The target is a LuxR C-terminal-related transcriptional regulator from Bifidobacterium dentium, possibly a single domain of it.

Target sequence: SIGLLCITAYSTERYENDVISAGAQGLLAKESLTQQLLPALDQVSQGKPIDNRFLDSVTAHRLLSRESASIPALSNQERDILNQYKRGQTTMGIAEDLGISHNTVFTHVHRILRKLKVNNRNEALTLCDKYDLL

Starting binder sequence: SEEEEEELIEIIISQLKEWARERGYRFVREEPDPDEPSVIVVVLVKDGNRIEFWFDTEYIDFPFIFVRVSQ

The two are predicted to dock like this:
């Protein structure tokens, strides 16, 4: 299974909804890492959320799978993001090119990895080439 | 700043290694993602269980950690 723990230097309230809709098990403030990272890793490595604002990894995966259907159909935006990475773009460059925040790009990357059941972007691109999904 | 970036990276890596030691995981490797060199993958192994932590060091204001557990 894949868990997701996000960290931000900004207000956690600002990004909470994006992080939840990405299926994350938690969101930590950067300044809280020395106190909170290890307990959070304990929870997330077991598939548990850091608190009740977030879903456990099984429930989050189930909800994302319902949204994506049984055969992963990449959205046009997800395809654009993968093609930009194939061109060698960075996450920040993709955000600027698409006119979206970098948090939104990270959310899409996470959804792509979960949809394709792969470990990294290189595996995602290989799979997409194999099945002609781009 | 670059000083704050290095400190955050060092904190995350140090805590991941300590987390591993406290739980009996062997720290196997730390390597960049080939597609995104700023993404570090830390691999921990214990008795057939494998945990991977993935974090992006380029976007220090928005680092995130993926946690993959497999057997």
């Amino acid at each position: 299974s894949i868990g997701l723990l996000c960290i931000t230097a900004y207000s956690t309230e600002r990004y909470e909804n994006d992080v939840i809709s990405a299926g994350a098990q938690g969101l930590l403030a950067k300044e809280s890492l020395t106190q909170q990272l290890l307990p959070a890793l304990d929870q997330v490595s077991q598939g548990k959320p850091i608190d009740n604002r977030f879903l456990d990894s099984v429930t989050a995966h189930r909800l994302l799978s319902r949204e994506s259907a049984s055969i992963p159909a990449l959205s046009n935006q997800e395809r654009d993001i993968l093609n930009q990475y194939k061109r060698g773009q960075t996450t920040m460059g993709i955000a600027e090119d698409l006119g979206i925040s970098h948090n939104t790009v990270f959310t899409h990357v996470h959804r792509i990895l979960r949809k394709l059941k792969v470990n990294n972007r290189n595996e995602a691109l290989t799979l997409c080439d194999k099945y002609d999904l781009l | 700043s670059e000083e704050e970036e290095e400190e955050l990276i060092e904190i995350i890596i140090s805590q991941l290694k300590e987390w591993a030691r406290e739980r009996g995981y062997r720290f196997v490797r730390e390597e960049p993602d080939p597609d995104e060199p700023s993404v570090i993958v830390v691999v921990l192994v214990k008795d057939g269980n494998r945990i991977e932590f993935w974090f992006d060091t380029e976007y220090i204001d928005f680092p995130f950690i993926f946690v993959r557990v497999s057997q």

All structures and outcomes here are computed, not measured, with each effect judged by comparing how a model rates the predicted interfaces.

## Step 1: Position 39

What does tyrosine in place of the binder's Val39 do?

Prediction: Binding is about the same, so the starting design remains the parent sequence. Val39 sits in a loop with no steady target contact, and the larger tyrosine only grazes the target's Arg121, apparently too little to matter.

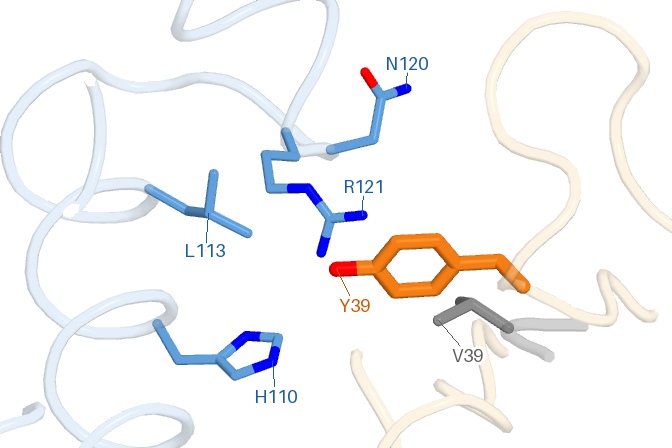
Tyrosine (orange) in place of Val39 (gray), with target residues in blue, including Asn120 and Arg121. Dashes in these pictures mark polar contacts in a single prediction; the text follows the consensus of the predictions, so the two can differ.

## Step 2: Helix and strand together

What if the binder has tyrosine in place of both Trp19 and Arg68, threonine in place of Arg23 and serine in place of Val67?

Prediction: The variant is level by the score and is not kept. In the binder's helix, Tyr19 still rests on the target's Leu38 and Leu41 but hydrogen-bonds to Ser45 instead of Asp42, while Thr23 loses the salt bridge to Asp42. In the fourth strand, Tyr68 adds a hydrogen bond to the target's His110. The pose shifts, and Ser67 pairs its backbone with the target's Leu5 rather than Gly3. Gains and losses may cancel.

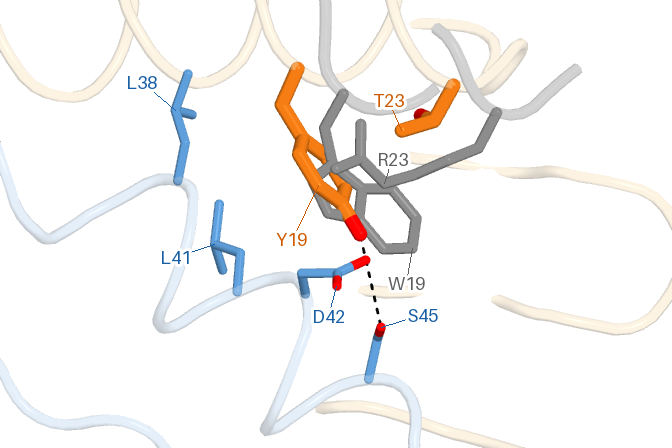
Tyrosine in place of Trp19 and threonine in place of Arg23, with target Leu38, Leu41, Asp42 and Ser45.

## Step 3: Position 64

How does the binder fare with threonine in place of Phe64?

Prediction: It is predicted to bind about equally well, and the parent sequence stays. The phenylalanine, in the fourth strand, lies against the target's Leu4, Cys6 and Phe106. In a shifted pose, threonine keeps only Phe106 of these but hydrogen-bonds to Asn103, which may offset the lost nonpolar packing.

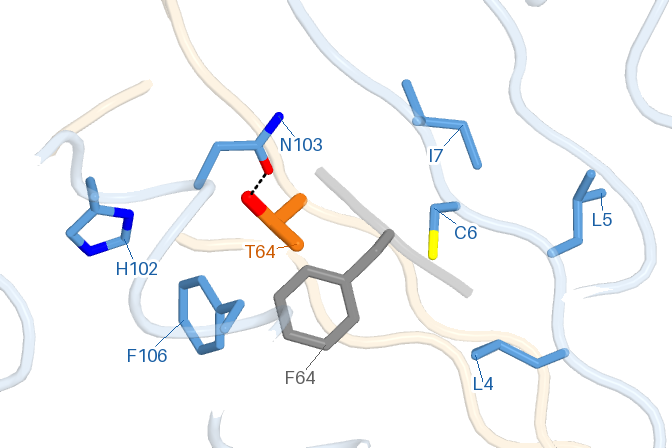
Threonine in place of Phe64, with target Leu4, Cys6, Asn103 and Phe106.

## Step 4: A small residue at 36

What happens with alanine in place of the binder's Glu36?

Prediction: Binding is essentially unchanged, and alanine is not adopted. The loop glutamate forms a salt bridge with the target's Arg121, whereas alanine merely brushes Asn122. The binder's Glu58 takes over the bridge, possibly covering the loss.

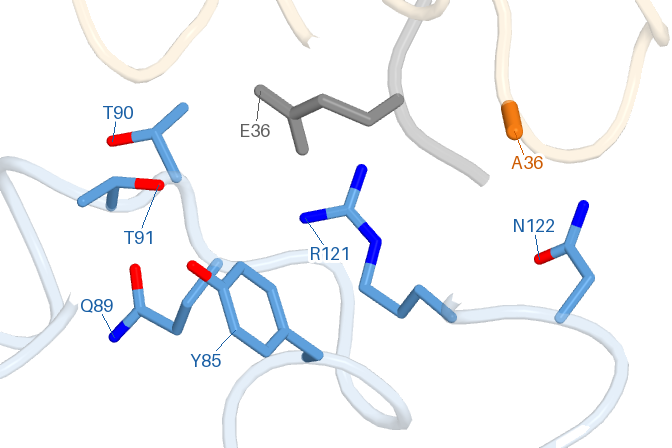
Alanine in place of Glu36, with target Arg121 and Asn122.

## Step 5: A ring at 36

And with tyrosine in place of the binder's Glu36?

Prediction: The variant is about as likely to bind, by the model, so glutamate stays. The pose shifts and Tyr36 finds no steady partner. With no replacement bridge appearing this time, the link to the target's Arg121 looks dispensable.

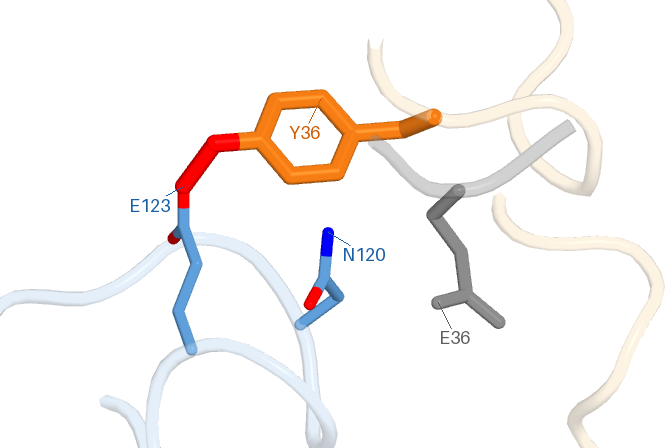
Tyrosine in place of Glu36, with the old binder laid onto the new pose and target Asn120 and Glu123 drawn.

## Step 6: Four nonpolar positions

What if the binder has phenylalanine in place of Leu16, lysine in place of Phe53, tyrosine in place of Phe64 and leucine in place of Val67?

Prediction: The variant is predicted to bind worse and is dropped. In the parent sequence, Leu16 in the helix and Phe53 in the third strand both touch the target's Leu41, while Phe64 and Val67 lie along its Gly3 to Cys6 stretch. The model cannot place the variant reliably, so there are no new contacts to read. Extra bulk or a charge near Leu41 could be responsible, but no single change can be blamed.

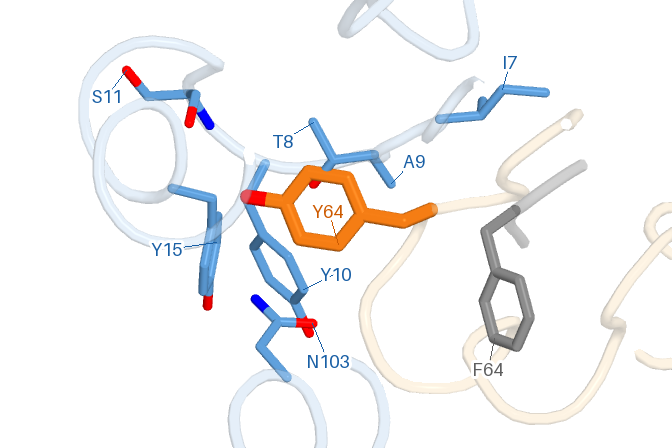
Tyrosine in place of Phe64, with the variant laid onto the earlier design's pose and target Ile7, Thr8, Tyr15 and Asn103 drawn.

## Step 7: Positions 19, 23, 35 and 53

What follows from phenylalanine in place of the binder's Trp19, glutamine in place of Arg23, serine in place of Asp35 and tyrosine in place of Phe53?

Prediction: The score hardly differs, and none is carried forward. In a shifted pose, the smaller Phe19 touches only the target's Leu38, and neither it nor Gln23 bonds to Asp42. Ser35 stays marginal, like the aspartate, and Tyr53 preserves the contact with the target's Leu41. As in step 2, bonding to Asp42 seems optional.

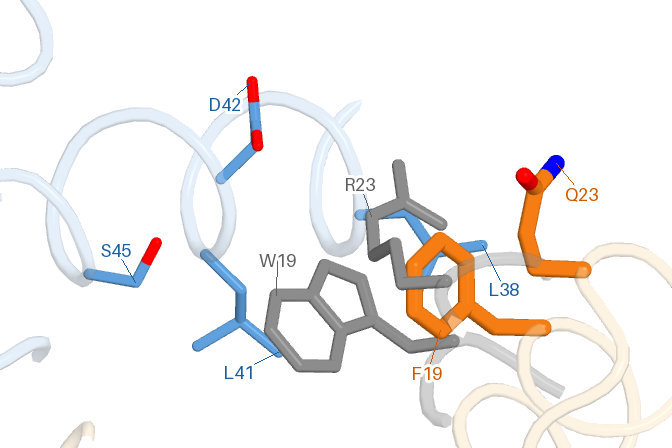
Phenylalanine in place of Trp19 and glutamine in place of Arg23, with target Leu38, Leu41, Asp42 and Ser45.

## Step 8: A ring at 8

What is the effect of phenylalanine in place of the binder's Leu8?

Prediction: Binding holds steady, and leucine is retained. This helix residue leans on the target's Lys30, and the ring reaches Leu33 as well. The helix has room for it, but the added contact brings no evident benefit.

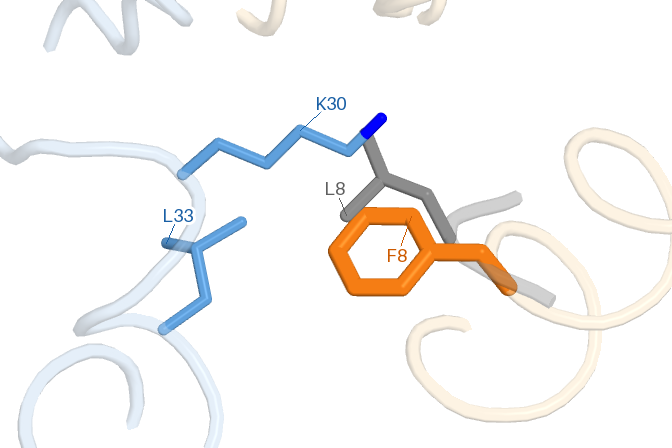
Phenylalanine in place of Leu8, with target Lys30 and Leu33.

## Step 9: A charge at 39

What about glutamate in place of the binder's Val39?

Prediction: The change neither boosts nor diminishes predicted binding and is set aside. Unlike valine, glutamate touches the target's Asn120 and forms a salt bridge with Arg121, as the binder's Asp56 now does too. A backbone bond between binder Asp61 and target Ala9 is lost. Surface salt bridges compete with water, which may explain the small return.

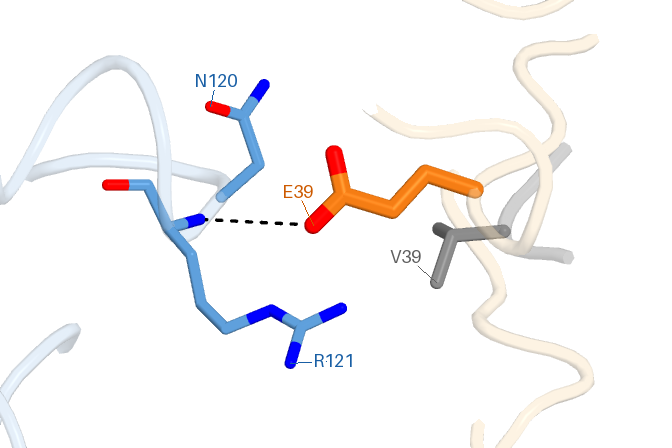
Glutamate in place of Val39, with target Asn120 and Arg121.

## Step 10: Position 63

What does valine in place of the binder's Pro63 do?

Prediction: Binding is far stronger by the model, and this variant becomes the parent sequence. Both residues, at the start of the fourth strand, form a backbone hydrogen bond with the target's Ile7. Elsewhere, binder Ile12 gains target Leu37 and binder Phe66 gains target Ile2, while binder Trp19 loses several contacts.

These contacts alone do not explain so large a gain. Proline lacks a backbone NH and often disrupts sheets, whereas valine favors them, so the likely reason is steadier pairing with the target's strand.

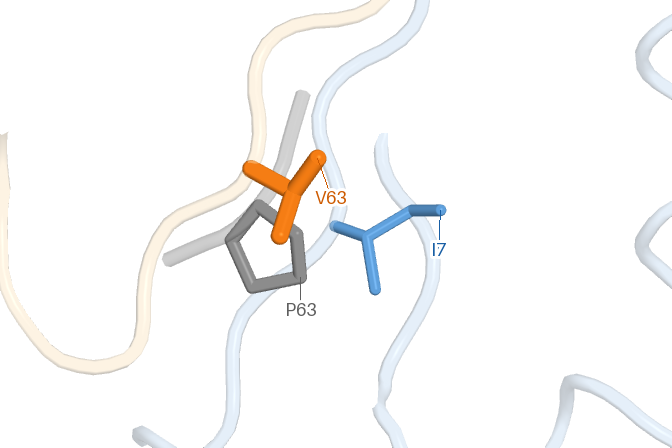
Valine in place of Pro63, with target Ile7.

## Step 11: Positions 11 and 62

How does the binder fare with arginine in place of Ile11 and leucine in place of Phe62?

Prediction: The pair is predicted to boost binding, and both changes enter the parent sequence. Ile11, in the helix, has no steady target contact, but the long arginine reaches the target's Leu33 and hydrogen-bonds to Thr34. As the pose shifts, loop residue 62 keeps the target's Thr8 and Tyr15, trades Tyr10 and Ile100 for Val19, and gains a backbone hydrogen bond to Asn103. Either change, or both, could account for the gain.

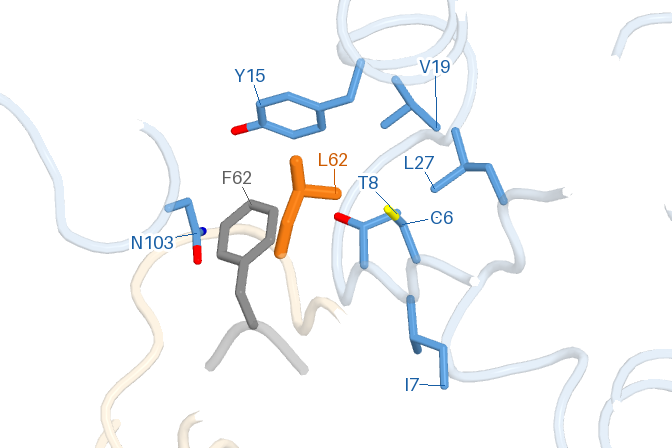
Leucine in place of Phe62, with target Thr8, Tyr15, Val19 and Asn103.

## Step 12: Branching at 8

What happens with isoleucine in place of the binder's Leu8?

Prediction: The variant is inferior by the score, so leucine stays. Leu8 now touches the target's Ile7 and Lys30, and isoleucine exchanges Ile7 for Ala9. Binder Gln15 and Trp19 also lose packing on target Leu33 and Ser45, respectively, although binder Glu36 gains hydrogen bonds. Branching close to the backbone may seat the helix less well in this particular sequence.

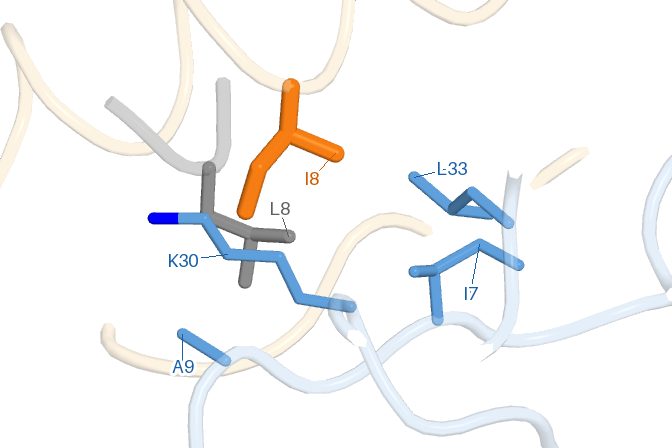
Isoleucine in place of Leu8, with target Ile7, Ala9, Lys30 and Leu33.

## Step 13: Positions 8, 15, 53 and 66

What if isoleucine in place of the binder's Leu8 comes with methionine in place of Gln15 and tyrosine in place of both Phe53 and Phe66?

Prediction: This variant is predicted to bind better, and all four changes join the parent sequence. Ile8 now holds the target's Ile7 and Lys30. Met15 gives up glutamine's hydrogen bond to the target's Leu33 backbone and lies against Thr34 and Leu37, while binder Ile12 settles onto target Leu33 and Leu37. Tyr53 keeps the target's Leu41, and Tyr66 keeps Ile2 and Leu4 but loses His110.

A more nonpolar helix face plausibly suits these leucines, though no change is shown to help alone. Ile8 is either tolerated in this setting or outweighed by the others.

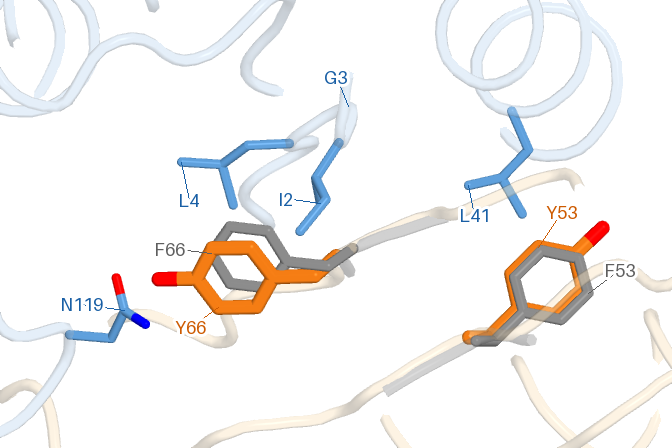
Tyrosine in place of Phe66 and Phe53, with the old binder laid onto the new pose and target Ile2, Leu4 and Leu41 drawn.

## Step 14: Position 47

What does glycine in place of the binder's Asp47 do?

Prediction: Binding is much the same, and aspartate remains. Neither residue in this loop makes steady contact with the target, which fits the neutral outcome.

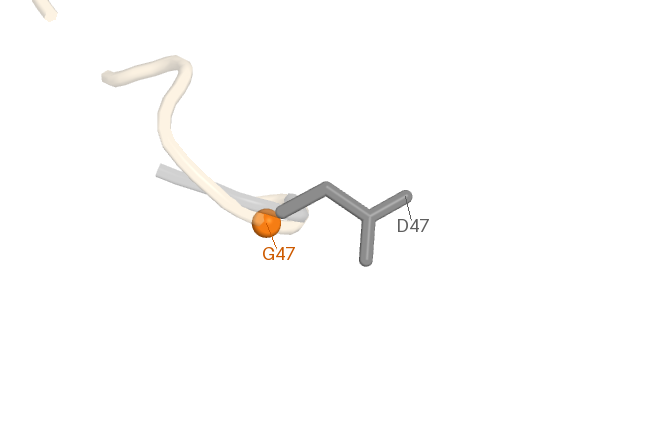
Glycine in place of Asp47, with the old binder laid onto the new pose and no target residue near enough to draw.

## Step 15: Positions 59 and 61

What about threonine in place of the binder's Tyr59 and glycine in place of Asp61?

Prediction: The variant is predicted to bind no better or worse and is not kept. Loop position 59 has no steady partner with either residue. Gly61 loses aspartate's contacts with the target's Tyr10 and Tyr15 but preserves the backbone hydrogen bond to Thr8, suggesting that the side chain contributes little.

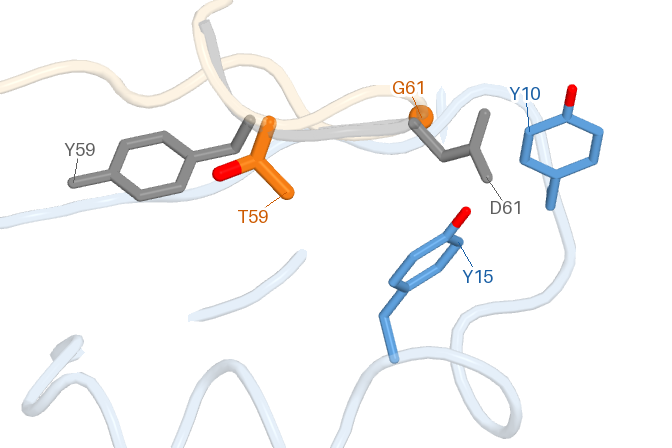
Glycine in place of Asp61 and threonine in place of Tyr59, with the old binder laid onto the new pose and target Tyr10 and Tyr15 drawn.

## Step 16: Positions 63 and 66

What follows from proline in place of the binder's Val63 and phenylalanine in place of Tyr66?

Prediction: Binding is weaker by the model, and the parent sequence stands. The binder takes a different pose, with Pro63 against the target's Tyr10 and Tyr15 rather than bonded to Ile7. Phe66 moves from the target's Ile2 and Leu4 to Leu4 and Cys6. Step 10 makes proline the likelier cause, although the two changes are not separated here.

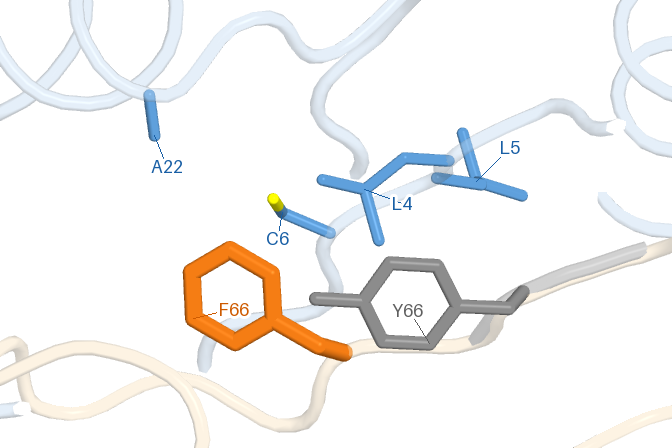
Phenylalanine in place of Tyr66, with the old binder laid onto the new pose and target Leu4, Leu5 and Cys6 drawn.

## The resulting binder

The best design carries the changes from steps 10, 11 and 13. It is far superior to the start by the score, and the model is confident in its interface.

Final sequence: SEEEEEEIIERIISMLKEWARERGYRFVREEPDPDEPSVIVVVLVKDGNRIEYWFDTEYIDLVFIYVRVSQ

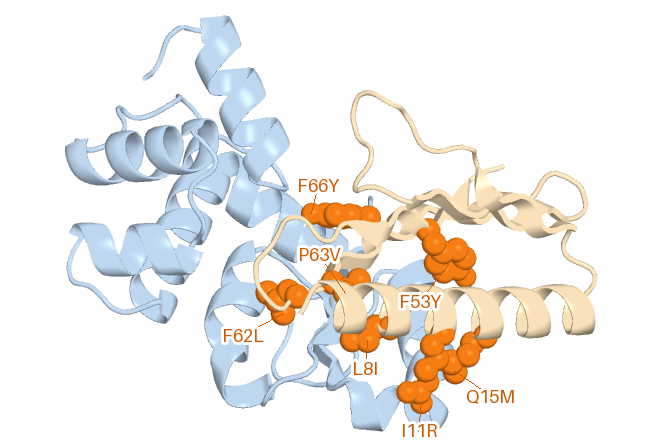
The whole final complex, with the target pale blue, the binder pale orange and side chains that differ from the start as orange spheres.

## What this target wants

The predictions favor a binder that extends the target's sheet. Binder Val63, Ile65 and Val67 pair their backbones with target Ile7, Leu5 and Gly3, and valine at 63 is the clearest single gain. Aromatic residues at binder positions 64 and 66 cover the target's Ile2, Leu4 and Cys6, though threonine at 64 is tolerated in the starting design. Just before the strand, binder Leu62 meets target Tyr15 and Val19.

They also favor a largely nonpolar helix face. Binder Ile12, Met15 and Trp19, joined by Tyr53 from the third strand, cover the target's Leu33, Leu37, Leu38 and Leu41. Binder Arg11 adds a hydrogen bond to target Thr34, and binder Glu4 a salt bridge to target Lys30, though neither is tested alone.

The predictions argue against proline at 63, isoleucine at 8 without its accompanying changes, and combining extra bulk with a new charge at the nonpolar contacts. Salt bridges to the target's Arg121 or Asp42 appear to offer little, as do the changes tried at binder loop positions 36, 39, 47, 59 and 61.